The target was the ATP synthase F1 complex delta/epsilon subunit N-terminal domain-containing protein from the Parcubacteria group.

Target sequence: MLRLIVAQVDKTLFEGEITQVTCPGEMGDLTVLSHHAPLVTPLRAGELKIVDHEGVETYIKVTGGILEVGSNTATILL

Starting nanobody, numbered sequentially along the chain: QVQLQESGGGLVQAGGSLRLSCAASGSTSSIYAMGWYRQAPGKEREFVAGINVDDIIQYADSVKGRFTISRDNAKNTVYLQMNSLKPEDTAVYYCAVALRDSARPGRYGIAYVDYWGQGTQVTVSS

A model of the two together, with the target as the first chain:
């Protein structure tokens, strides 16, 4: 499982345990799973696709932001 | 204080399509999210799809890739386009509304439903 937070200024858009998140990276889509190596990368305009352990898909449109991956955590600041 | 009117249900053959609509009226300025649940005979009501005021969209695993939720510019009406329908999609479909005071992170705000519609029957024959 991967702990994901997606936030704007003063507002949390998503917070919870997930199986994967697919993000619009500079070099194309990037999918983060549990145990992903640490990274920090900017995001382009596009769409986040979040999948939880029940298979529920959540879609969040983004105009940009920063993805930070740590030990079984991911934070997306928009 | 919010009234919900569903429409668009009916009988359709497997592989077919239907479009459900849900119009909200009354005290609509406090609506945070709208969406759809369904209940088949003998089963618990289950989440299908939802959309909130930030245009965050969710789909249940069972409908992803086949159903599309949208809303109009007035944001008082949501639509559920149901394509590639299967017999297991047969259920009463309920419009659901969550108010801003009930919203929670993690699910775009339909984790707690404040108002339910009366339901519309969708029947998919083989």
């Amino acid at each position: 499982m991967l702990r994901l937070i997606v936030a704007q200024v003063d507002k949390t858009l998503f917070e919870g345990e997930i199986t994967q998140v697919t993000c619009p990276g500079e070099m194309g889509d990037l999918t983060v799973l549990s145990h992903h190596a640490p990274l920090v990368t900017p995001l382009r305009a596009g769409e986040l696709k979040i999948v939880d352990h029940e298979g529920v898909e959540t879609y969040i449109k983004v105009t940009g932001g920063i993805l930070e991956v740590g030990s079984n955590t991911a934070t997306i600041l928009l | 204080q919010v009234q919900l009117q569903e429409s668009g249900g009916g009988l359709v053959q497997a592989g077919g399509s239907l479009r459900l609509s849900c119009a909200a009226s009354g005290s609509t300025s406090s609506i945070y999210a709208m969406g759809w649940y369904r209940q088949a005979p003998g089963k618990e009501r289950e989440f299908v799809a939802g959309i909130n005021v930030d245009d965050i969209i969710q789909y249940a695993d069972s409908v992803k890739g086949r159903f599309t939720i949208s809303r109009d510019n007035a944001k008082n009406t949501v639509y559920l386009q149901m394509n590639s329908l299967k017999p297991e999609d047969t259920a009463v479909y309920y419009c659901a509304v969550a108010l801003r005071d009930s919203a929670r992170p993690g699910r775009y705000g339909i984790a707690y439903v404040d108002y339910w519609g009366q339901g519309t029957q969708v029947t998919v024959s083989s």

All structures and effects described here were computed, by predicting each complex and scoring its interface, and none was measured.

The first variant, D54->K/R107->Y in the binder's CDR2 and CDR3, was strongly disfavored by the calculation. D54 had formed a salt bridge with target K11, while R107 had only grazed target E54. The variant could not be placed reliably on the target, so its contacts were unknown. A lysine facing K11 may have turned attraction into repulsion, but the two replacements were not separated.

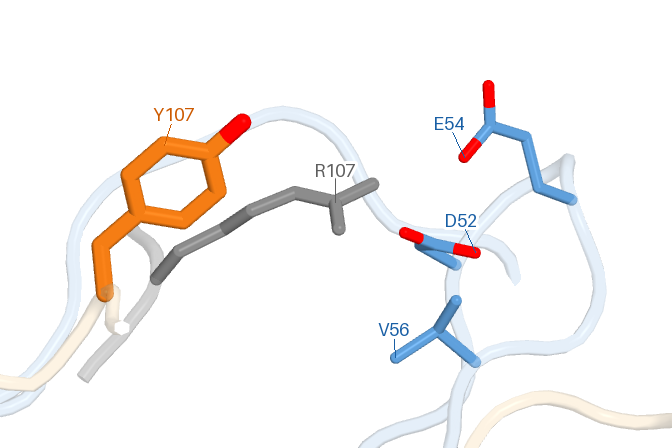
R107->Y near target D52, E54 and V56, with the variant laid onto the earlier design's pose, the old side chain in gray, the new one in orange and target residues in blue. In every panel, a dashed line is a polar contact in that particular model; some don't hold up in repeat predictions, and the text doesn't count them.

Q58->A in CDR2 left the score essentially unchanged. The glutamine had lain against target V56 and T58 and hydrogen-bonded to T58, whereas alanine kept only the packing against T58. The longer side chain and its hydrogen bond therefore appeared dispensable. The starting design remained the baseline.

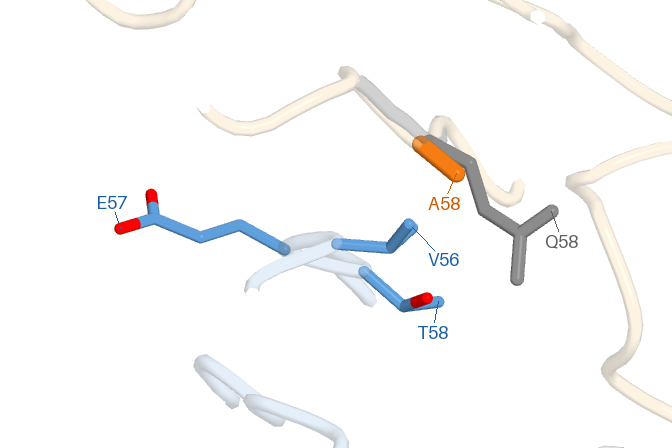
Q58->A with target V56, E57 and T58.

I57->Y/D114->A also scored level with the baseline. In CDR2, I57 had held target Y59 through a backbone hydrogen bond. Tyrosine preserved it, rested its ring against that same residue and hydrogen-bonded to target E47. Position 114 in CDR3 made no lasting contact in either form. The added contacts brought no net benefit in this pairing, which was not kept.

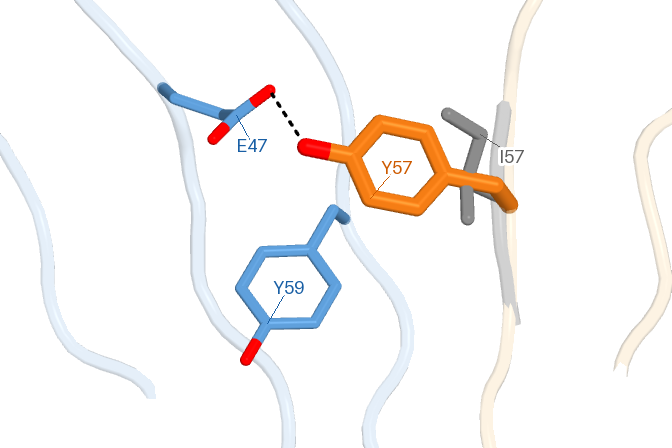
I57->Y with target E47 and Y59.

With D55->M in CDR2, the modelled interface deteriorated. Aspartate and methionine each merely brushed target Y59, so the contacts did not explain the loss. The aspartate may have helped shape the CDR2 turn, as short polar side chains often do.

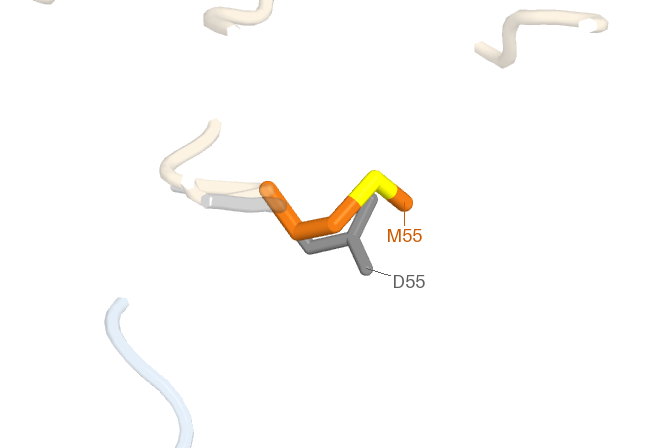
D55->M, with no target residue close enough to be drawn.

Y59->R in the binder's CDR2 was predicted to destabilize the complex. The tyrosine had made a backbone hydrogen bond with target E57 and leaned on the target's own Y59. Arginine retained both and added a salt bridge to E57 and a hydrogen bond to target Y59, against which binder I57 now also settled. The new polar contacts may not have repaid the cost of desolvating and ordering a flexible, charged side chain in place of a ring.

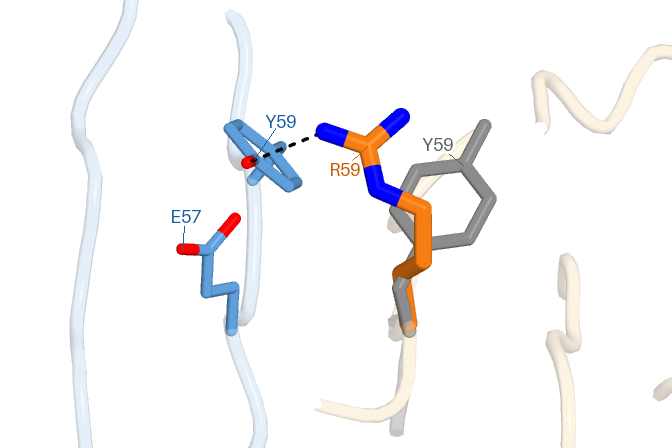
Binder Y59->R with target E57 and Y59.

I57->F was inferior by the score. Phenylalanine kept the backbone bond to target Y59 and added ring packing there, as tyrosine had, but it had no hydroxyl to offer target E47. This suggested that a ring at binder position 57 needed that polar link to pay its way, although the tyrosine variant had also carried D114->A.

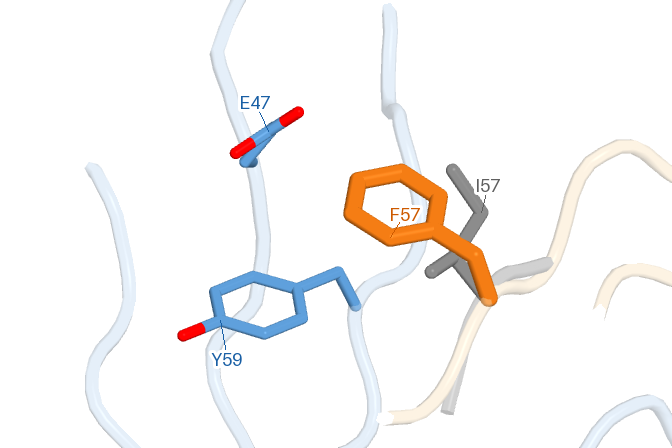
I57->F with target E47 and Y59.

Under Y59->S/R107->Y, the modelled interface deteriorated sharply. Serine maintained the backbone bond with target E57 but gave up the packing against target Y59, and tyrosine at binder position 107 lost the arginine's faint contact with target E54. Removing the ring at 59 was a plausible cause, but R107->Y had now appeared in both large losses and could have contributed.

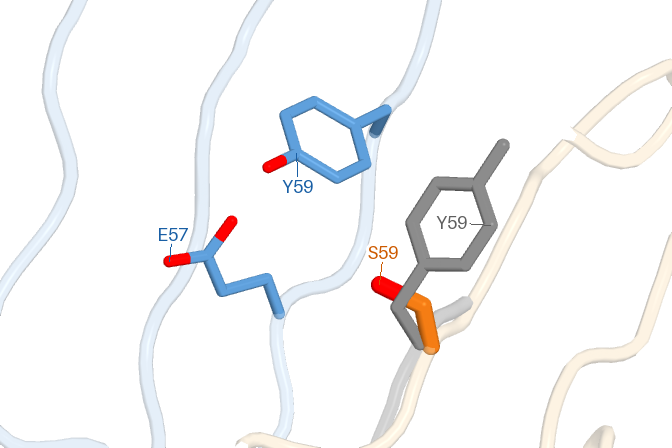
Binder Y59->S with target E57 and Y59.

I57->Y/Q58->A was favored by the calculation and became the baseline. Y57 again added a hydrogen bond to target E47 and packing against target Y59 to its backbone bond, while A58 touched only target T58. Elsewhere, framework F47 came to rest on target V56, and binder R107 gained a salt bridge with target D52. Neither replacement had helped in its earlier setting, so they seemed to cooperate, perhaps because the smaller residue at 58 let the binder seat differently around the tyrosine.

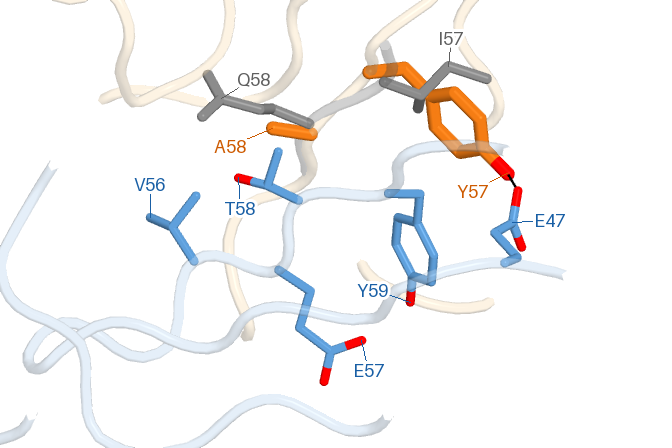
I57->Y/Q58->A with target E47, V56, E57, T58 and Y59.

P105->H in CDR3 made no appreciable difference to the score and was not adopted. Proline had lain against target T12 and F14, whereas histidine found no consistent partner. That packing apparently contributed little at this stage, or its loss was offset in a way the contacts did not show.

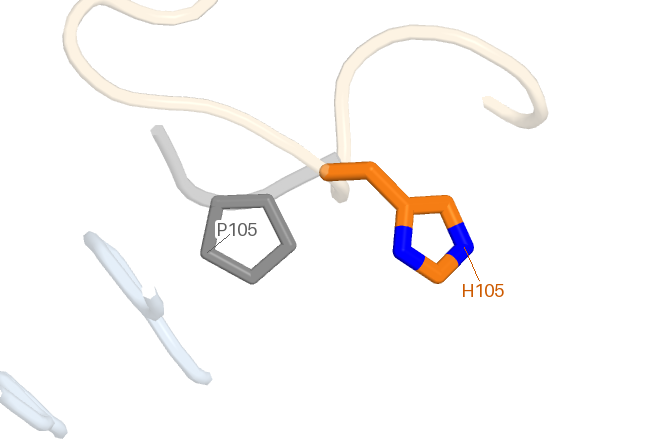
P105->H, with the old binder laid onto the new pose and no target residue close enough to be drawn.

A58->K/P105->Y was predicted to destabilize the complex severely. In the baseline, A58 had sat against target T58 and P105 against target T12 and F14, but the variant gave no dependable binding arrangement to compare. A long, charged lysine may have fitted poorly where alanine had sufficed, though the bulky tyrosine in CDR3 could also have been responsible.

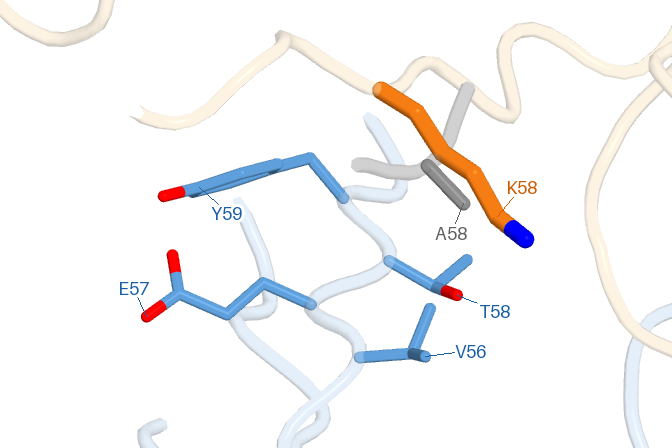
A58->K with target V56, E57, T58 and Y59.

The calculation was indifferent to Y108->H in CDR3, and the baseline stood. The tyrosine had no persistent target contact, and histidine only just reached target T58. Binder R107 lost its salt bridge with target D52 at no evident cost, suggesting that this charge pair was not a mainstay of the interface.

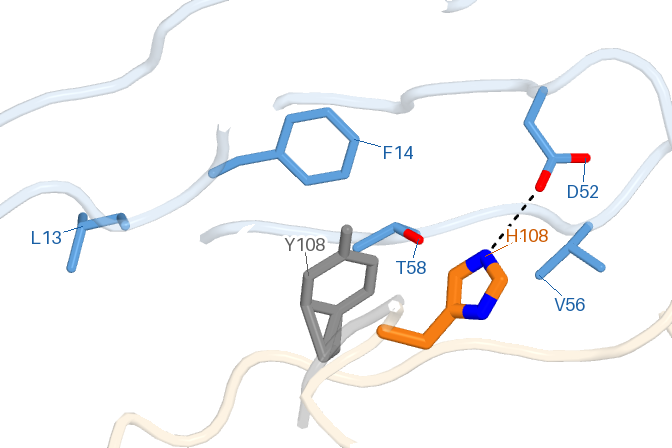
Y108->H with target L13, F14, D52, V56 and T58.

A58->Q/P105->K was far inferior by the score. The restored glutamine regained its hydrogen bond to target T58, but lysine lost the proline's packing against target T12 and F14, and the bridge from binder R107 to target D52 disappeared. Each of those losses had been tolerated before. Undoing the pairing of Y57 with a small neighbor, adding positive charge to CDR3, or both together might have accounted for the drop.

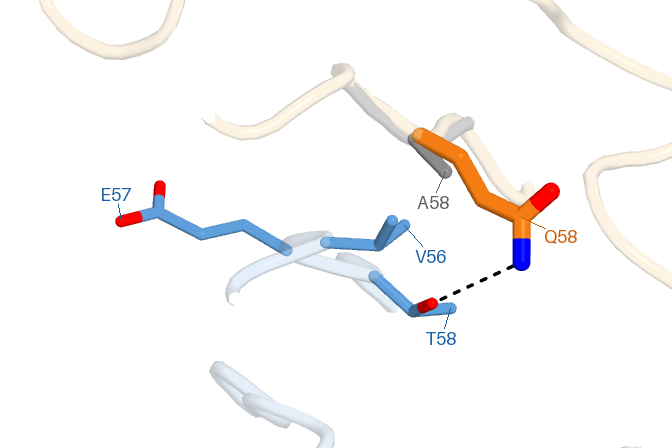
A58->Q with target V56, E57 and T58.

Y59->F/P105->M neither improved nor worsened the modelled interface and was not carried forward. Phenylalanine kept the backbone bond with target E57, the only steady contact that binder Y59 made in this baseline, so the hydroxyl seemed unnecessary. Methionine extended the proline's footprint from target T12 and F14 to L13 and E15 as well, without a net gain for the pair.

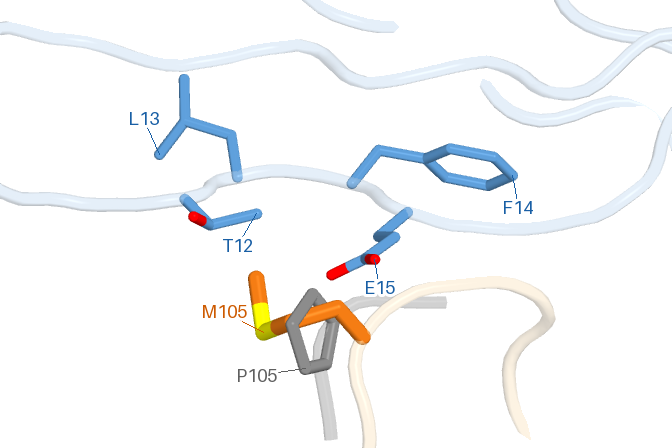
P105->M with target T12, L13, F14 and E15.

P105->G/R107->K scored about the same as the baseline, which was retained. Glycine traded the packing against target T12 and F14 for a glancing contact with E15. R107 had formed salt bridges with target D52 and E54 and lain against V56, and lysine held none of these. Tolerance of such losses suggested that the binder relied more on CDR2 than on these CDR3 side chains.

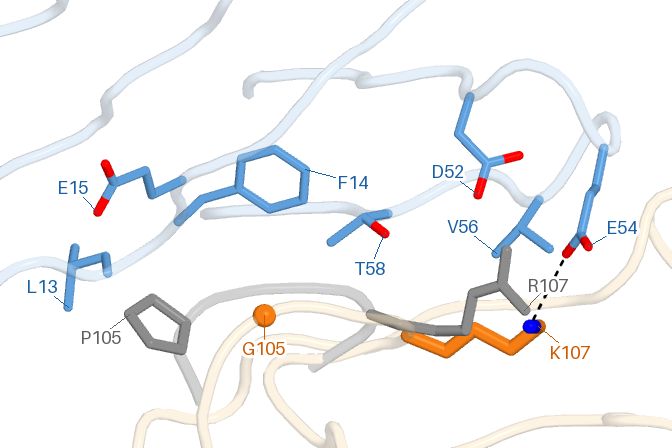
P105->G/R107->K with target L13, F14, E15, D52, E54, V56 and T58.

A98->S/R104->K, both in CDR3, was predicted to stabilize the complex and became the baseline. Neither position had a sustained target contact before or after, so direct contacts offered no explanation. An effect on the loop's conformation was possible, but it could not be assigned to either replacement.

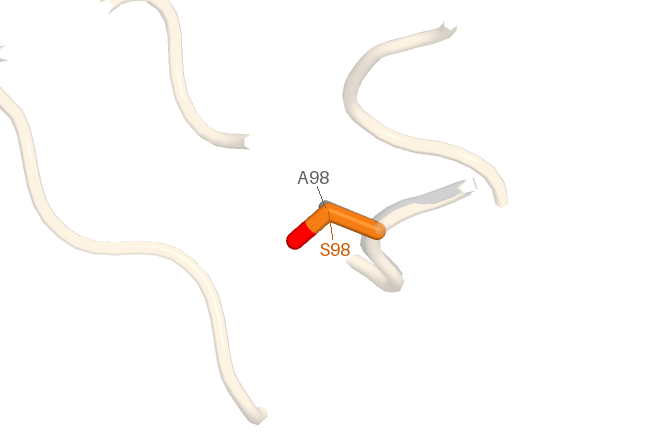
A98->S, with no target residue close enough to be drawn.

The calculation disfavored D54->Y/Y57->I. Tyrosine at 54 exchanged the salt bridge with target K11 for packing against K11 and L13. Isoleucine at 57 kept the backbone bond to target Y59 but lost the ring packing and the hydrogen bond to target E47. In CDR3, D101 picked up a salt bridge with K11 and A103 met target T12 and F14, while P105 left T12. These gains apparently did not make up for what CDR2 had surrendered at one or both positions.

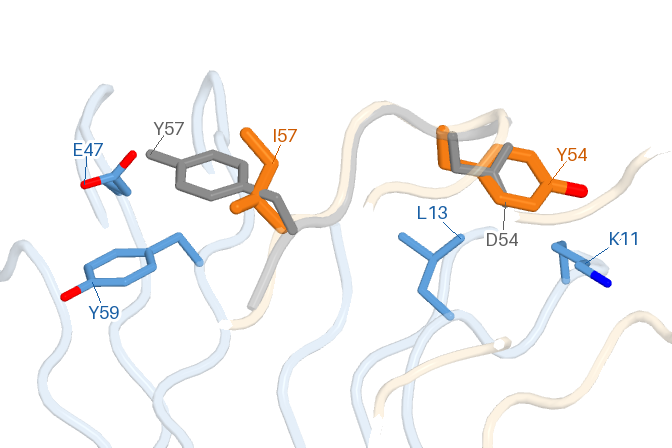
D54->Y/Y57->I with target K11, L13, E47 and Y59.

With Y57->M/P105->F, the modelled interface deteriorated greatly. Methionine retained only the backbone bond to target Y59, losing the side-chain contacts with it and with target E47. Phenylalanine left the proline's site on target T12 and F14 and only skimmed target T58. The result was consistent with a need for tyrosine at 57, although a large ring at 105 may have done harm of its own.

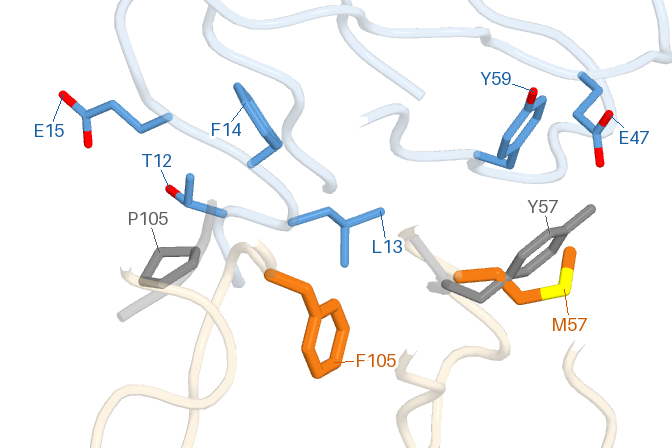
Y57->M/P105->F with target T12, L13, F14, E15, E47 and Y59.

Y108->F was superior by the score and was carried forward. The tyrosine had lightly touched target T58 in this baseline, and phenylalanine had no regular contact, so the benefit seemed indirect. Binder G106 gained a backbone hydrogen bond with target L13, and binder D54 also came against L13. Binder R107 lost its salt bridge with target E54 and lay on F14. Removing the hydroxyl may have let CDR3 settle along this target strand.

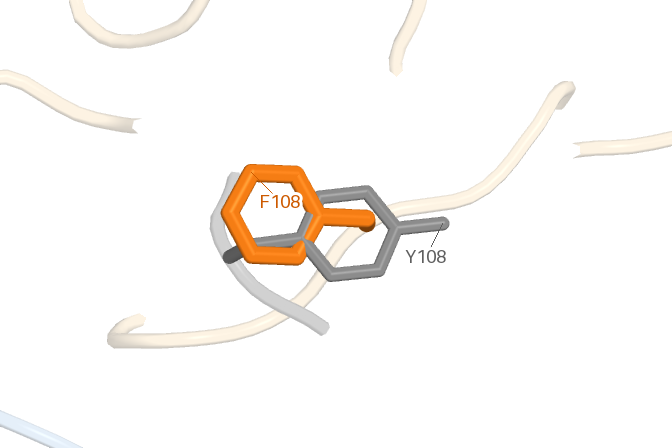
Y108->F, with the old binder laid onto the new pose and no target residue close enough to be drawn.

That variant was the best overall and carried I57->Y/Q58->A/A98->S/R104->K/Y108->F. It was far superior to the starting design by the score, and its interface was predicted with confidence.

Final sequence: QVQLQESGGGLVQAGGSLRLSCAASGSTSSIYAMGWYRQAPGKEREFVAGINVDDIYAYADSVKGRFTISRDNAKNTVYLQMNSLKPEDTAVYYCAVSLRDSAKPGRFGIAYVDYWGQGTQVTVSS

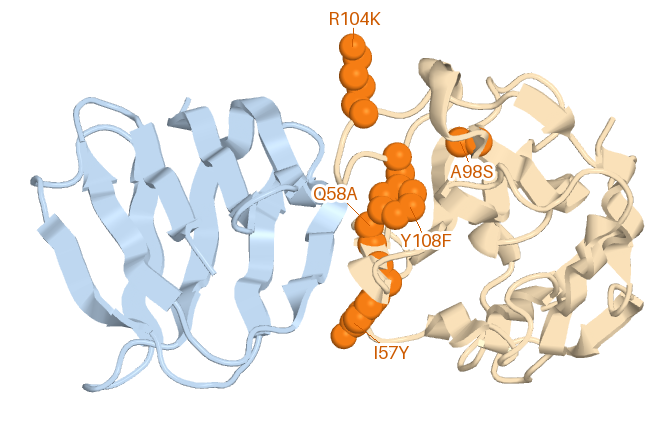
The whole final complex, with the target in pale blue, the binder in pale orange and the side chains that differ from the start as orange spheres.

Taken together, the predictions favored a binder whose CDR2 ran along the target strand from V56 to I60, with backbone hydrogen bonds from binder position 57 to target Y59 and from binder position 59 to target E57. They preferred tyrosine at 57, reaching target E47, combined with a small alanine at 58, and an aromatic ring at 59, where phenylalanine appeared to serve as well as tyrosine. The best design kept an acidic D54 opposite target K11 and a hydrophobic I56 against target L13 and I60. Its framework placed F47 on target V56, D61 on G55 and K64 in a salt bridge with E57, although D61 also lay near that like-charged glutamate. Neither I56 nor these framework residues had been varied.

In CDR3, the predictions favored F108 and the S98/K104 pair, none of which held the target directly. In the best design, the loop bonded through the backbones of P105 and G106 to target E15 and L13, with P105 and R107 resting on F14. Single replacements to avoid were methionine at 55, phenylalanine at 57 and arginine at 59. Others were disfavored only in pairs and so remained suspects: lysine or tyrosine at 54, isoleucine or methionine in place of Y57, lysine or glutamine in place of A58, serine at 59, tyrosine, phenylalanine or lysine at 105, and tyrosine at 107. Extra salt bridges or broader packing did not in themselves lead to stronger predicted binding.